# An antibody Fv at the tryptophan loop of a glutaredoxin family protein

A tryptophan marks this site on a glutaredoxin family protein from an Actinomycetes bacterium. It lies in a loop beside an arginine, near a helix bearing acidic side chains. All structures and binding effects described here came from computation rather than experiment.

Target: MQSITVRLIGKPGCHLCDEANLVIEQVVKSFSNVVVEHRNLSEKTEWESEYGDKIPVIHIDDQEFAYWRVDAGALADELLSRGGLPEASESE

Starting Fv: VH: QVQLVESGGGLIQPGGSLRLSCAASGFTISSYYMSWVRQAPGKGLEWVSVIYLSGNTDYADSVKGRFTISRDNSKNTLYLQMNSLRAEDTAVYYCAREHPSGFYFLYWGQGTLVTVSS VL: QSALTQPPSASGSPGQSVTISCTGTSSDIGGNDFVSWYQQHPGKAPKLMIYEVSNRASGVPDRFSGSKSGNTASLTVSGLQAEDEADYYCSSVHASDGLIVFGGGTKLTVL

Predicted starting complex, target first:
């Protein structure tokens, strides 16, 4: 069973990054196989040149999904389509 | 039903202060981006300020350092504290709710008039 | 300056089509699809008509349509009616800070 990674690429002091993270954390906690990763724009030259002022950028498993803001419903739907496992309602 | 009602507008001298209020009903204001948008008499719309889900804020350059947006979640009310008022701040001030994932205002209040004149 | 430029006025006769332009730069209109249009009748608050370039808000007639090409967004009002006489504002988002900016407005007169 593979986990799905939701990556937020941003920088310190980015208000939109903080807001997007709130949405991502709320959605991701409804799944058992999804992890959140926070990365700095400055970690890669290609991110700086491609994304520049367009942060945060949200990737799902290395694919760009959204930028600036993320829709909670759209994120949940995408995670389901990629094999995200909704939080189990009971345990045995 | 979503409703936004502004109050606190009035006549003030240059250099004065006013606090505008926006009472929200039908939704929880801390779950949305909330903005102030103003319109000078006979002029167009100008975005003024936003408060985000986290409580972070942003301002138009024309008001930065003089205006402070805030909210009181227990009263479900948005505020705009306006200090060092100038004649060019004369406008109708609207409270508006942004869509949670978009950059548009579906819900607006009726506006409250602020007149800055000596 | 990243203000959006609209013609100050536009006019048409009942039943005609009118297009209102909204021109920005690659840092706003040209850089993203967060373009909206608002209608405002005298003494009233703005009403959202179009969001994200071409989506009509709930209850907006399909004679209102939006589009964009390059750095210019357009609102087209077809089948013009007397009640369409109003001010129209576009809005977009600055790429550098993610903040909303409005156009200067267009007064639409129905002849």
């Amino acid at each position: 069973m593979q986990s799905i990674t939701v990556r937020l690429i941003g920088k310190p002091g980015c208000h939109l990054c903080d807001e997007a993270n709130l949405v991502i954390e709320q959605v991701v906690k409804s799944f058992s196989n999804v992890v959140v990763e926070h990365r700095n724009l400055s970690e890669k030259t290609e991110w700086e040149s491609e994304y520049g002022d367009k942060i945060p950028v949200i990737h799902i498993d290395d694919q760009e999904f959204a930028y600036w803001r993320v829709d909670a419903g759209a994120l949940a739907d995408e995670l389901l389509s990629r094999g995200g496992l909704p939080e189990a309602s009971e345990s045995e | 039903q979503v409703q936004l009602v502004e109050s606190g507008g009035g006549l003030i001298q240059p250099g004065g202060s006013l606090r505008l209020s926006c009472a929200a009903s039908g939704f929880t204001i801390s779950s949305y981006y909330m903005s102030w948008v103003r319109q000078a008499p006979g002029k167009g719309l100008e975005w003024v300020s936003v408060i985000y889900l986290s409580g972070n804020t942003d301002y138009a350059d024309s008001v930065k350092g003089r205006f402070t947006i805030s909210r009181d979640n227990s009263k479900n009310t948005l505020y705009l504290q306006m200090n060092s008022l100038r004649a060019e701040d004369t406008a109708v001030y609207y409270c508006a709710r942004e869509h949670p994932s978009g950059f548009y205002f579906l819900y607006w209040g009726q506006g409250t008039l602020v007149t800055v004149s000596s | 300056q990243s203000a959006l430029t609209q013609p100050p006025s536009a006019s048409g006769s009942p039943g005609q089509s009118v297009t209102i332009s909204c021109t920005g730069t690659s840092s706003d209109i040209g850089g993203n699809d967060f373009v909206s249009w608002y209608q405002q009748h005298p003494g009233k608050a703005p009403k959202l008509m179009i969001y994200e370039v071409s989506n009509r808000a709930s209850g907006v007639p399909d004679r209102f349509s939006g589009s964009k090409s390059g750095n210019t967004a357009s609102l087209t009002v077809s089948g013009l009616q007397a009640e369409d006489e109003a001010d129209y504002y576009c809005s977009s988002v600055h790429a550098s800070d993610g903040l909303i900016v409005f156009g200067g407005g267009t007064k639409l007169t129905v002849l």

Numbering is sequential along each chain. Binder residues are marked VH or VL, and unmarked residues are the target's. Initially, VL lay against Trp68, CDR-H3 against Arg69 and Asp71, and CDR-H2 against Glu19 on the helix.

## The helix and the loop

The first design swapped VH leucine 53 to isoleucine, VH serine 101 to lysine and VL glycine 98 to phenylalanine. The leucine's backbone had hydrogen-bonded to Glu19, the serine had bonded to Asp71, and the glycine had grazed Leu16. Predicted binding was weaker. No reliable pose emerged, leaving the cause open.

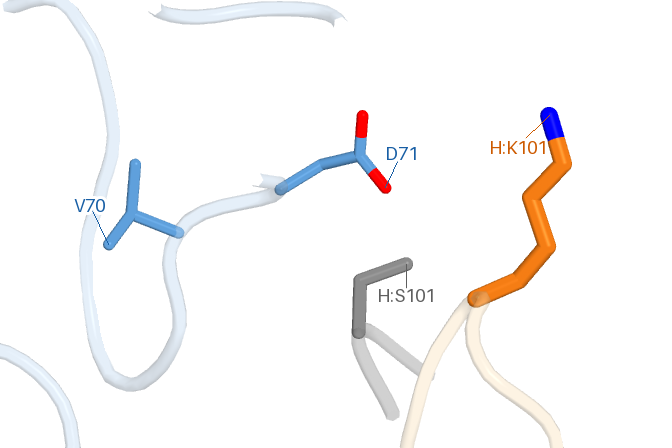
VH serine 101 to lysine near Val70 and Asp71, laid onto the earlier pose, with the old side chain gray, the new orange and the target blue. Only one of the repeated predictions is pictured each time, with dashes for its possible hydrogen bonds; the text goes by what most predictions agree on, which may be fewer bonds.

Next came VH tyrosine 52 to valine, VL phenylalanine 34 to leucine and VL aspartate 97 to tryptophan. The old residues had rested on Glu19, lain against Tyr67 and Trp68, and brushed Leu16, respectively. This design underperformed badly in silico. Its placement was uncertain, perhaps because flat aromatic surfaces had been removed.

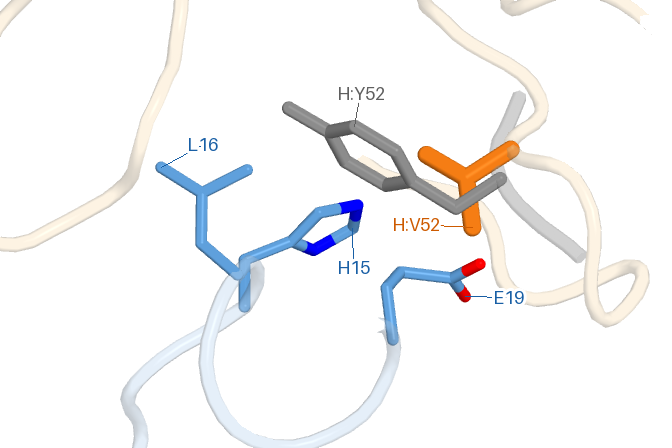
VH tyrosine 52 to valine, with His15, Leu16 and Glu19.

VH serine 54 to tyrosine changed a hydrogen-bond partner of Glu19, while VL serine 96 to aspartate changed a residue skimming Asp53. Predicted binding was about the same. The tyrosine reached Leu22 but kept only the backbone bond to Glu19, and the aspartate put like charges together. Gains and costs may have cancelled.

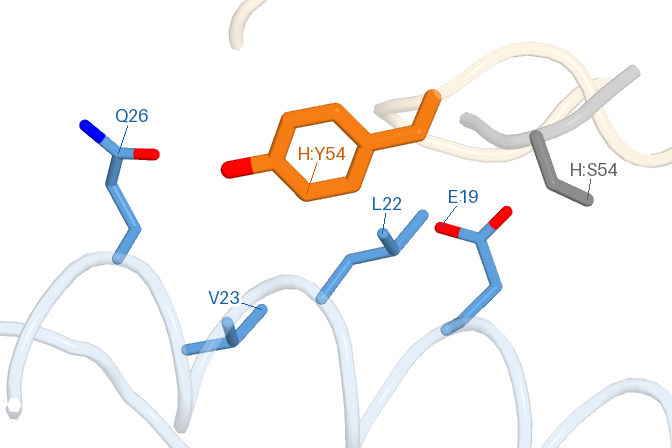
VH serine 54 to tyrosine, with Glu19, Leu22, Val23 and Gln26.

In CDR-L3, VL alanine 95 to leucine and VL glycine 98 to tyrosine enlarged residues touching Trp68 and, faintly, Leu16. The modelled interaction hardly changed. The leucine stayed on Trp68, while the tyrosine met Leu16 and Trp68 and hydrogen-bonded to the Asp53 backbone. Why this brought no gain was unclear.

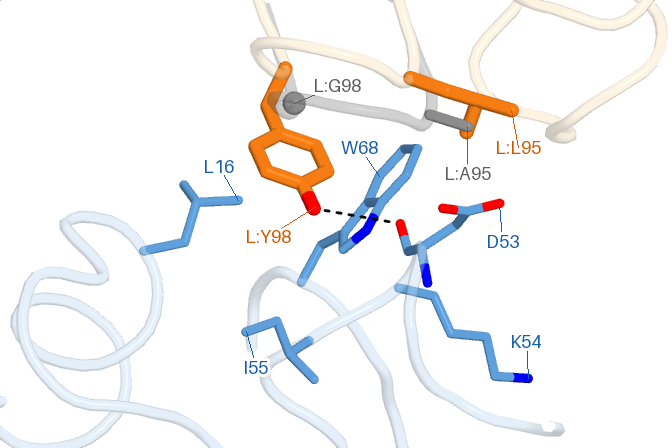
VL glycine 98 to tyrosine and alanine 95 to leucine, with Leu16, Asp53, Lys54 and Trp68.

VH tyrosine 52 to phenylalanine, against Glu19, accompanied VH glycine 102 to leucine, at the edge of Arg69. The pair was computed to be neutral. The phenylalanine covered His15 and Glu19, suggesting that the hydroxyl was dispensable, and the leucine found no lasting partner.

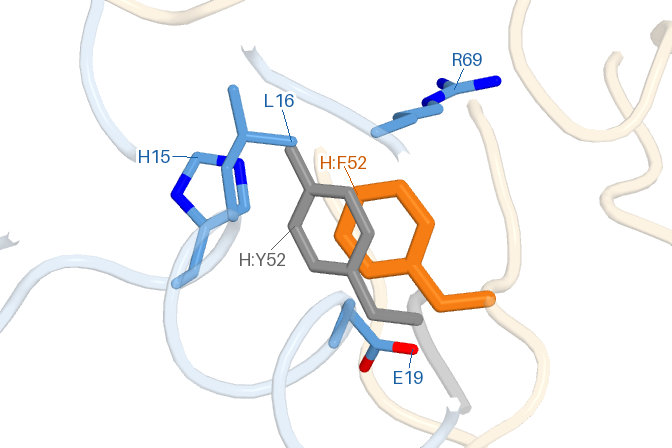
VH tyrosine 52 to phenylalanine, with His15, Leu16, Glu19 and Arg69.

## Around Trp68

VH phenylalanine 103 to arginine replaced a ring lying against Trp68 and Arg69, and VL glycine 31 to threonine altered a glancing contact with Tyr67. The result was a far poorer predicted binder. It had no dependable pose. A positive charge beside Arg69 may have been repelled, though the threonine could also have contributed.

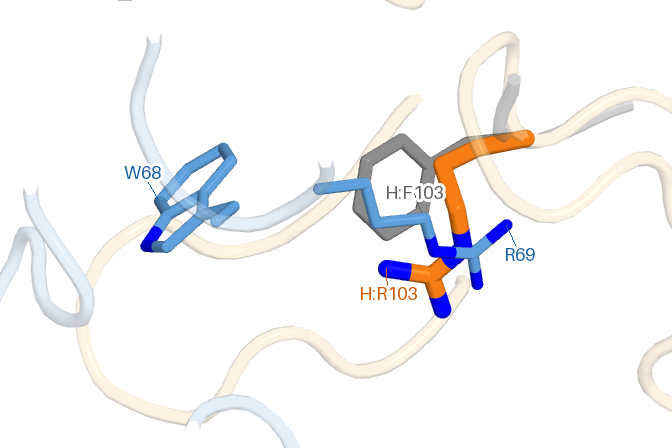
VH phenylalanine 103 to arginine near Trp68 and Arg69, laid onto the earlier pose.

Another design combined VH proline 100 to leucine, VL alanine 95 to arginine and VL glycine 98 to phenylalanine. The old residues had grazed Arg69, touched Trp68 and brushed Leu16, respectively. Predicted binding was much stronger, and this became the best design so far. The arginine formed a salt bridge with Asp53 while resting on Trp68, and the phenylalanine spanned Leu16 and Trp68. The leucine lightly touched Val23 and the stretch from Arg69 to Ala72, and neighboring VH His99 gained a hydrogen bond to Asp71. Charge pairing and nonpolar packing plausibly cooperated, but the same phenylalanine had not sufficed in the first design.

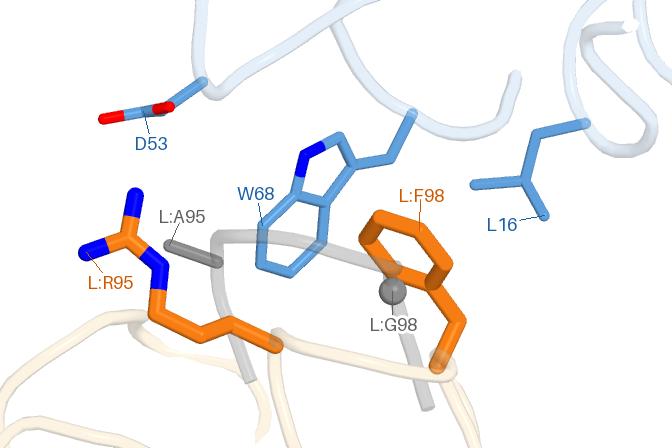
VL alanine 95 to arginine and glycine 98 to phenylalanine, with Leu16, Asp53 and Trp68.

On this new background, VH aspartate 58 to tryptophan changed a residue with no stable contact, and VL phenylalanine 34 to serine removed a ring from Tyr67 and Trp68. In silico, the design matched the best design so far. The serine lost touch with the target while the tryptophan reached His15, possibly compensating.

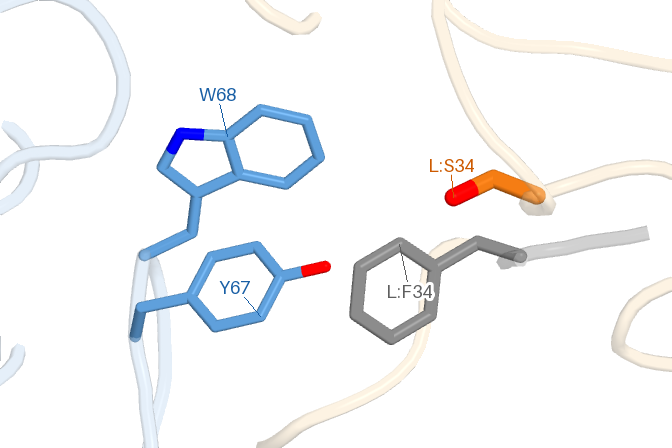
VL phenylalanine 34 to serine, with Tyr67 and Trp68.

VH tyrosine 52 to methionine and VL phenylalanine 34 to histidine revisited the rings against Glu19 and against Tyr67 and Trp68. The modelled interaction got much weaker. No pose could be trusted. Since serine had been tolerated at VL 34, suspicion fell more on losing the VH ring.

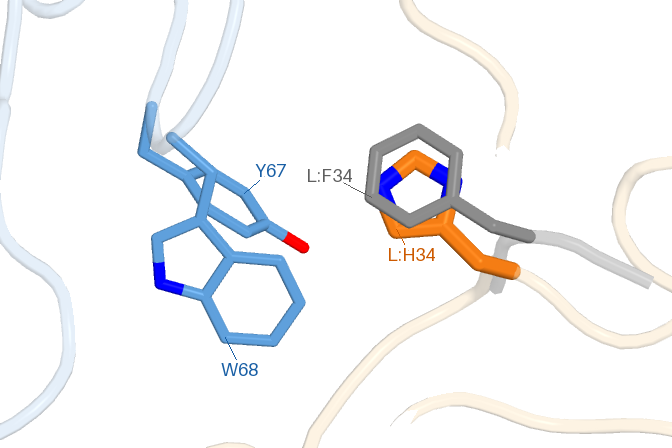
VL phenylalanine 34 to histidine, with Tyr67 and Trp68.

## Glu19 and the Arg69 to Asp71 stretch

VH serine 54 to threonine was paired with VH serine 101 to alanine. The former serine had hydrogen-bonded to Glu19, and the latter by now lay against Arg69, Val70 and Asp71. The design outperformed the best design so far in silico and replaced it. Threonine kept the bonds and nestled against Asp18, Glu19 and Leu22, probably helped by its added methyl group. Alanine preserved the loop contacts without a hydroxyl.

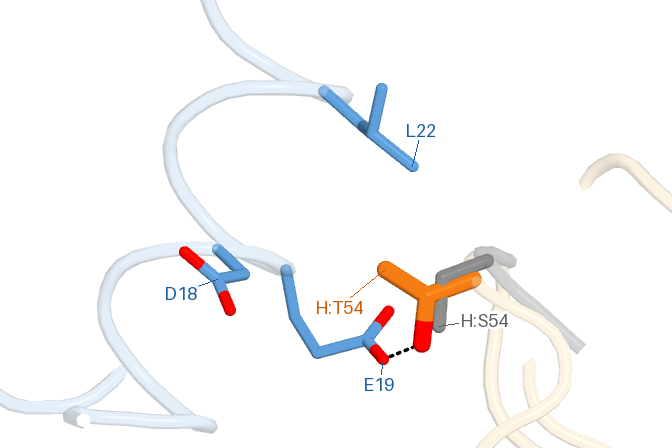
VH serine 54 to threonine, with Asp18, Glu19 and Leu22.

VH tyrosine 52 to glutamate and VH leucine 100 to asparagine followed, at residues resting on Glu19 and skimming Val23 and the loop. These swaps were computed to be unfavorable. The glutamate hydrogen-bonded to His15 but sat near Glu19, where repulsion was likely. The asparagine no longer reached Val23 or Ala72.

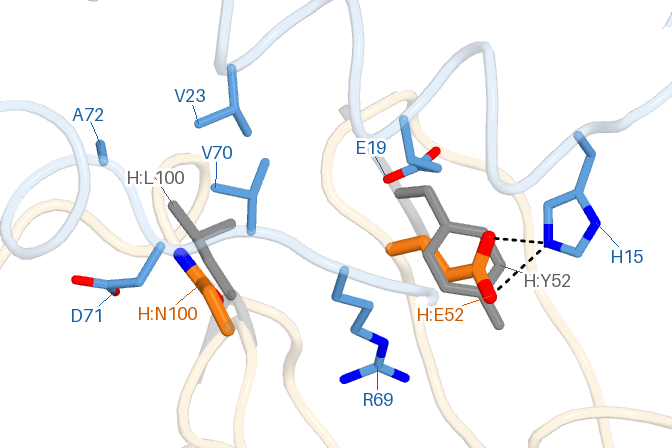
VH leucine 100 to asparagine and tyrosine 52 to glutamate, with His15, Glu19, Val23 and Arg69 to Ala72.

## The VL face

VL asparagine 32 to histidine and VL phenylalanine 34 to tyrosine changed residues touching Trp68, and VL valine 93 to isoleucine changed one that had drifted from it. The modelled interaction got stronger, giving a new best design so far. Both rings lay against Trp68 and the isoleucine just reached it, although VH Phe103 lost that contact. A closer fit around the indole was plausible, but no swap could be credited alone.

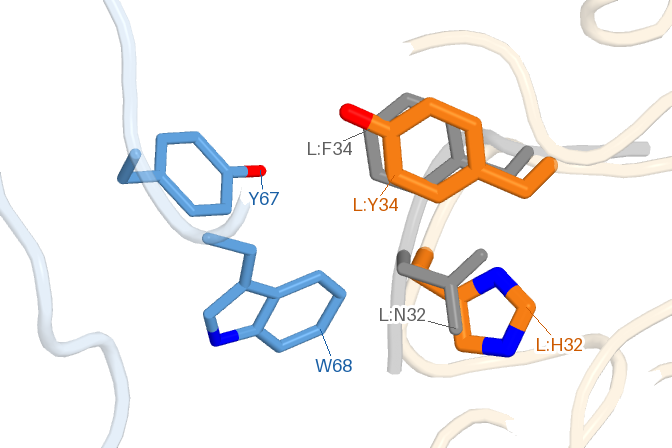
VL phenylalanine 34 to tyrosine and asparagine 32 to histidine, with Tyr67 and Trp68.

The next swaps were VH glutamate 98 to proline, VL arginine 95 to proline and VL phenylalanine 98 to methionine. The glutamate had formed a salt bridge with Arg69. The arginine, now bonded to the Asp53 backbone, had shared Trp68 with the phenylalanine, which also touched Leu16. Predicted binding was far weaker. No convincing pose formed; the prolines removed polar partners and may have distorted both loops.

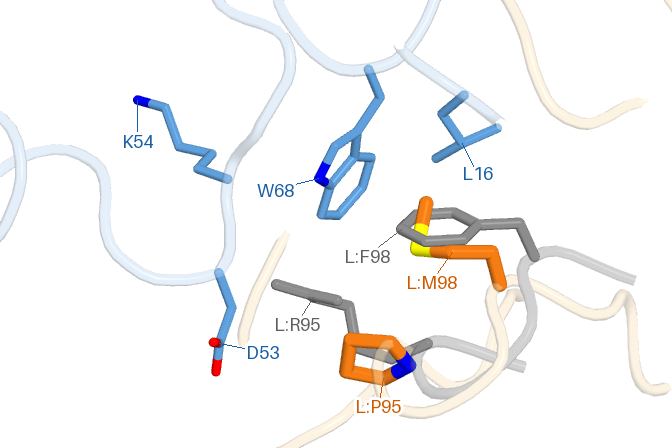
VL phenylalanine 98 to methionine and arginine 95 to proline, with Leu16, Asp53, Lys54 and Trp68.

## The VH loops and their VL neighbors

One design joined VH leucine 53 to isoleucine, VH alanine 101 to aspartate and VL histidine 32 to tyrosine. These positions had contacted Glu19 and Leu22, Arg69 through Asp71, and Trp68, respectively. It was a much poorer predicted binder. The pose was unresolved, with an acid crowded against Asp71 one possible cause.

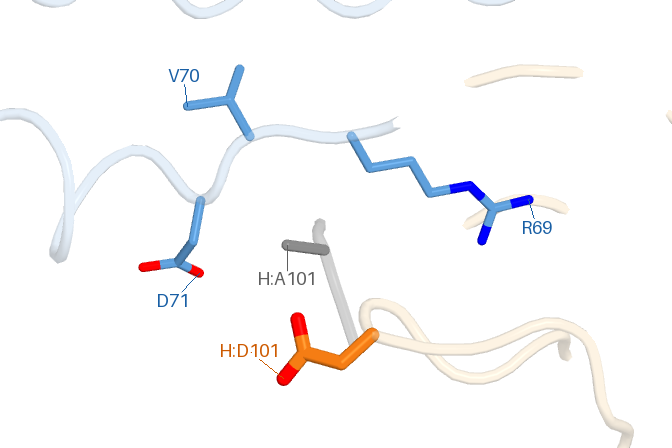
VH alanine 101 to aspartate, with Arg69, Val70 and Asp71.

VH threonine 54 to isoleucine, VH leucine 100 to tryptophan and VH phenylalanine 103 to leucine altered a hydrogen bond to Glu19, light contacts with Val23 and the loop, and a ring on Arg69. The combination was computed to be strongly unfavorable. Without a credible pose, the lost hydroxyl, added bulk and missing ring all remained suspects.

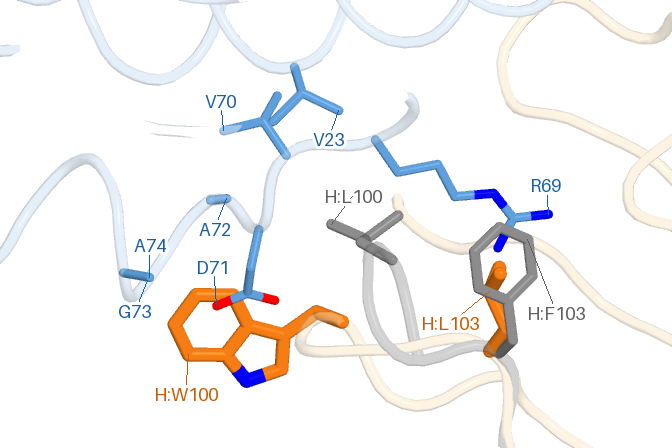
VH leucine 100 to tryptophan and phenylalanine 103 to leucine near Val23 and Arg69 to Ala72, laid onto the earlier pose.

VH threonine 54 to leucine came with VL arginine 95 to tyrosine and VL phenylalanine 98 to methionine. The old residues had bonded to Glu19, bonded to Asp53 beside Trp68, and spanned Leu16 and Trp68. The design underperformed by a wide margin in silico. Their packing survived, but the side-chain bond to Glu19 and the bond to Asp53 vanished. Losing both may have mattered, since the Glu19 bond had earlier been given up without net cost.

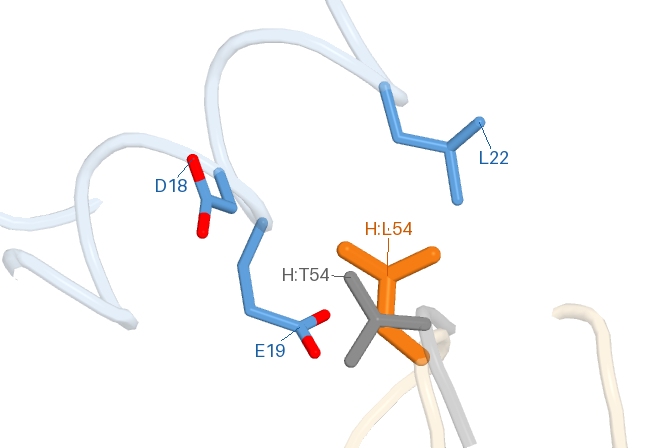
VH threonine 54 to leucine, with Asp18, Glu19 and Leu22.

VH alanine 101 to tryptophan and VH phenylalanine 103 to tyrosine enlarged residues lying against Arg69, the alanine also touching Val70 and Asp71. The modelled interaction became far weaker. No firm pose appeared, possibly because VH 101 had little room, as lysine and aspartate there had also suggested.

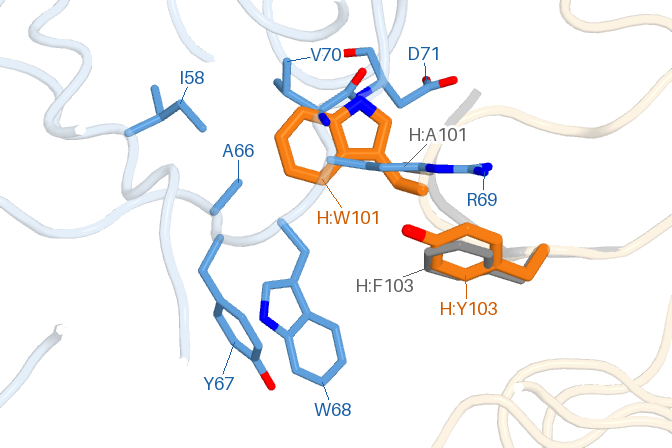
VH alanine 101 to tryptophan and phenylalanine 103 to tyrosine near Tyr67 to Asp71, laid onto the earlier pose.

## The whole interface

The best design overall carried VH Thr54, Leu100 and Ala101 with VL His32, Tyr34, Ile93, Arg95 and Phe98. It had a confidently modelled interface and was a far better predicted binder than the start.

Final Fv: VH: QVQLVESGGGLIQPGGSLRLSCAASGFTISSYYMSWVRQAPGKGLEWVSVIYLTGNTDYADSVKGRFTISRDNSKNTLYLQMNSLRAEDTAVYYCAREHLAGFYFLYWGQGTLVTVSS VL: QSALTQPPSASGSPGQSVTISCTGTSSDIGGHDYVSWYQQHPGKAPKLMIYEVSNRASGVPDRFSGSKSGNTASLTVSGLQAEDEADYYCSSIHRSDFLIVFGGGTKLTVL

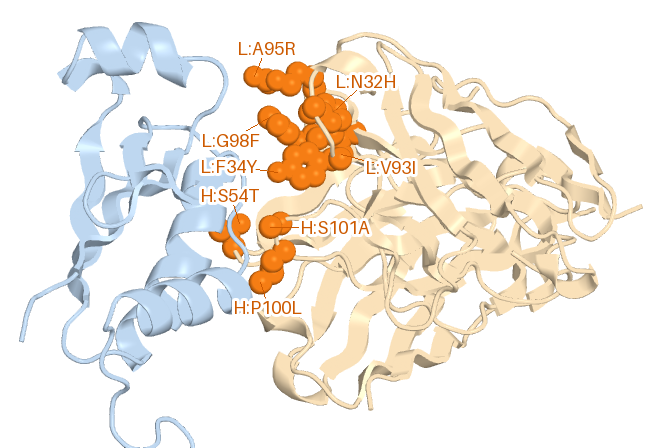
The final complex, with the target pale blue, the binder pale orange and side chains differing from the start as orange spheres.

Although swaps were never tested singly, the predictions favored surrounding Trp68 with rings at VL 32, 34 and 98, the last also covering Leu16, and with an arginine at VL 95 reaching Asp53. At Glu19, they favored aromatics at VH 33 and 52, a backbone hydrogen bond from VH Leu53, and threonine at VH 54. Along Arg69 to Asp71, they favored VH Glu98 for the salt bridge, VH His99 for a hydrogen bond, leucine at VH 100, a small neutral residue at VH 101 and phenylalanine at VH 103.

They disfavored designs with a nonaromatic VH 52, a large or charged VH 101, a replacement for VH Phe103, prolines at VH 98 and VL 95, or an aliphatic residue in place of VH Thr54.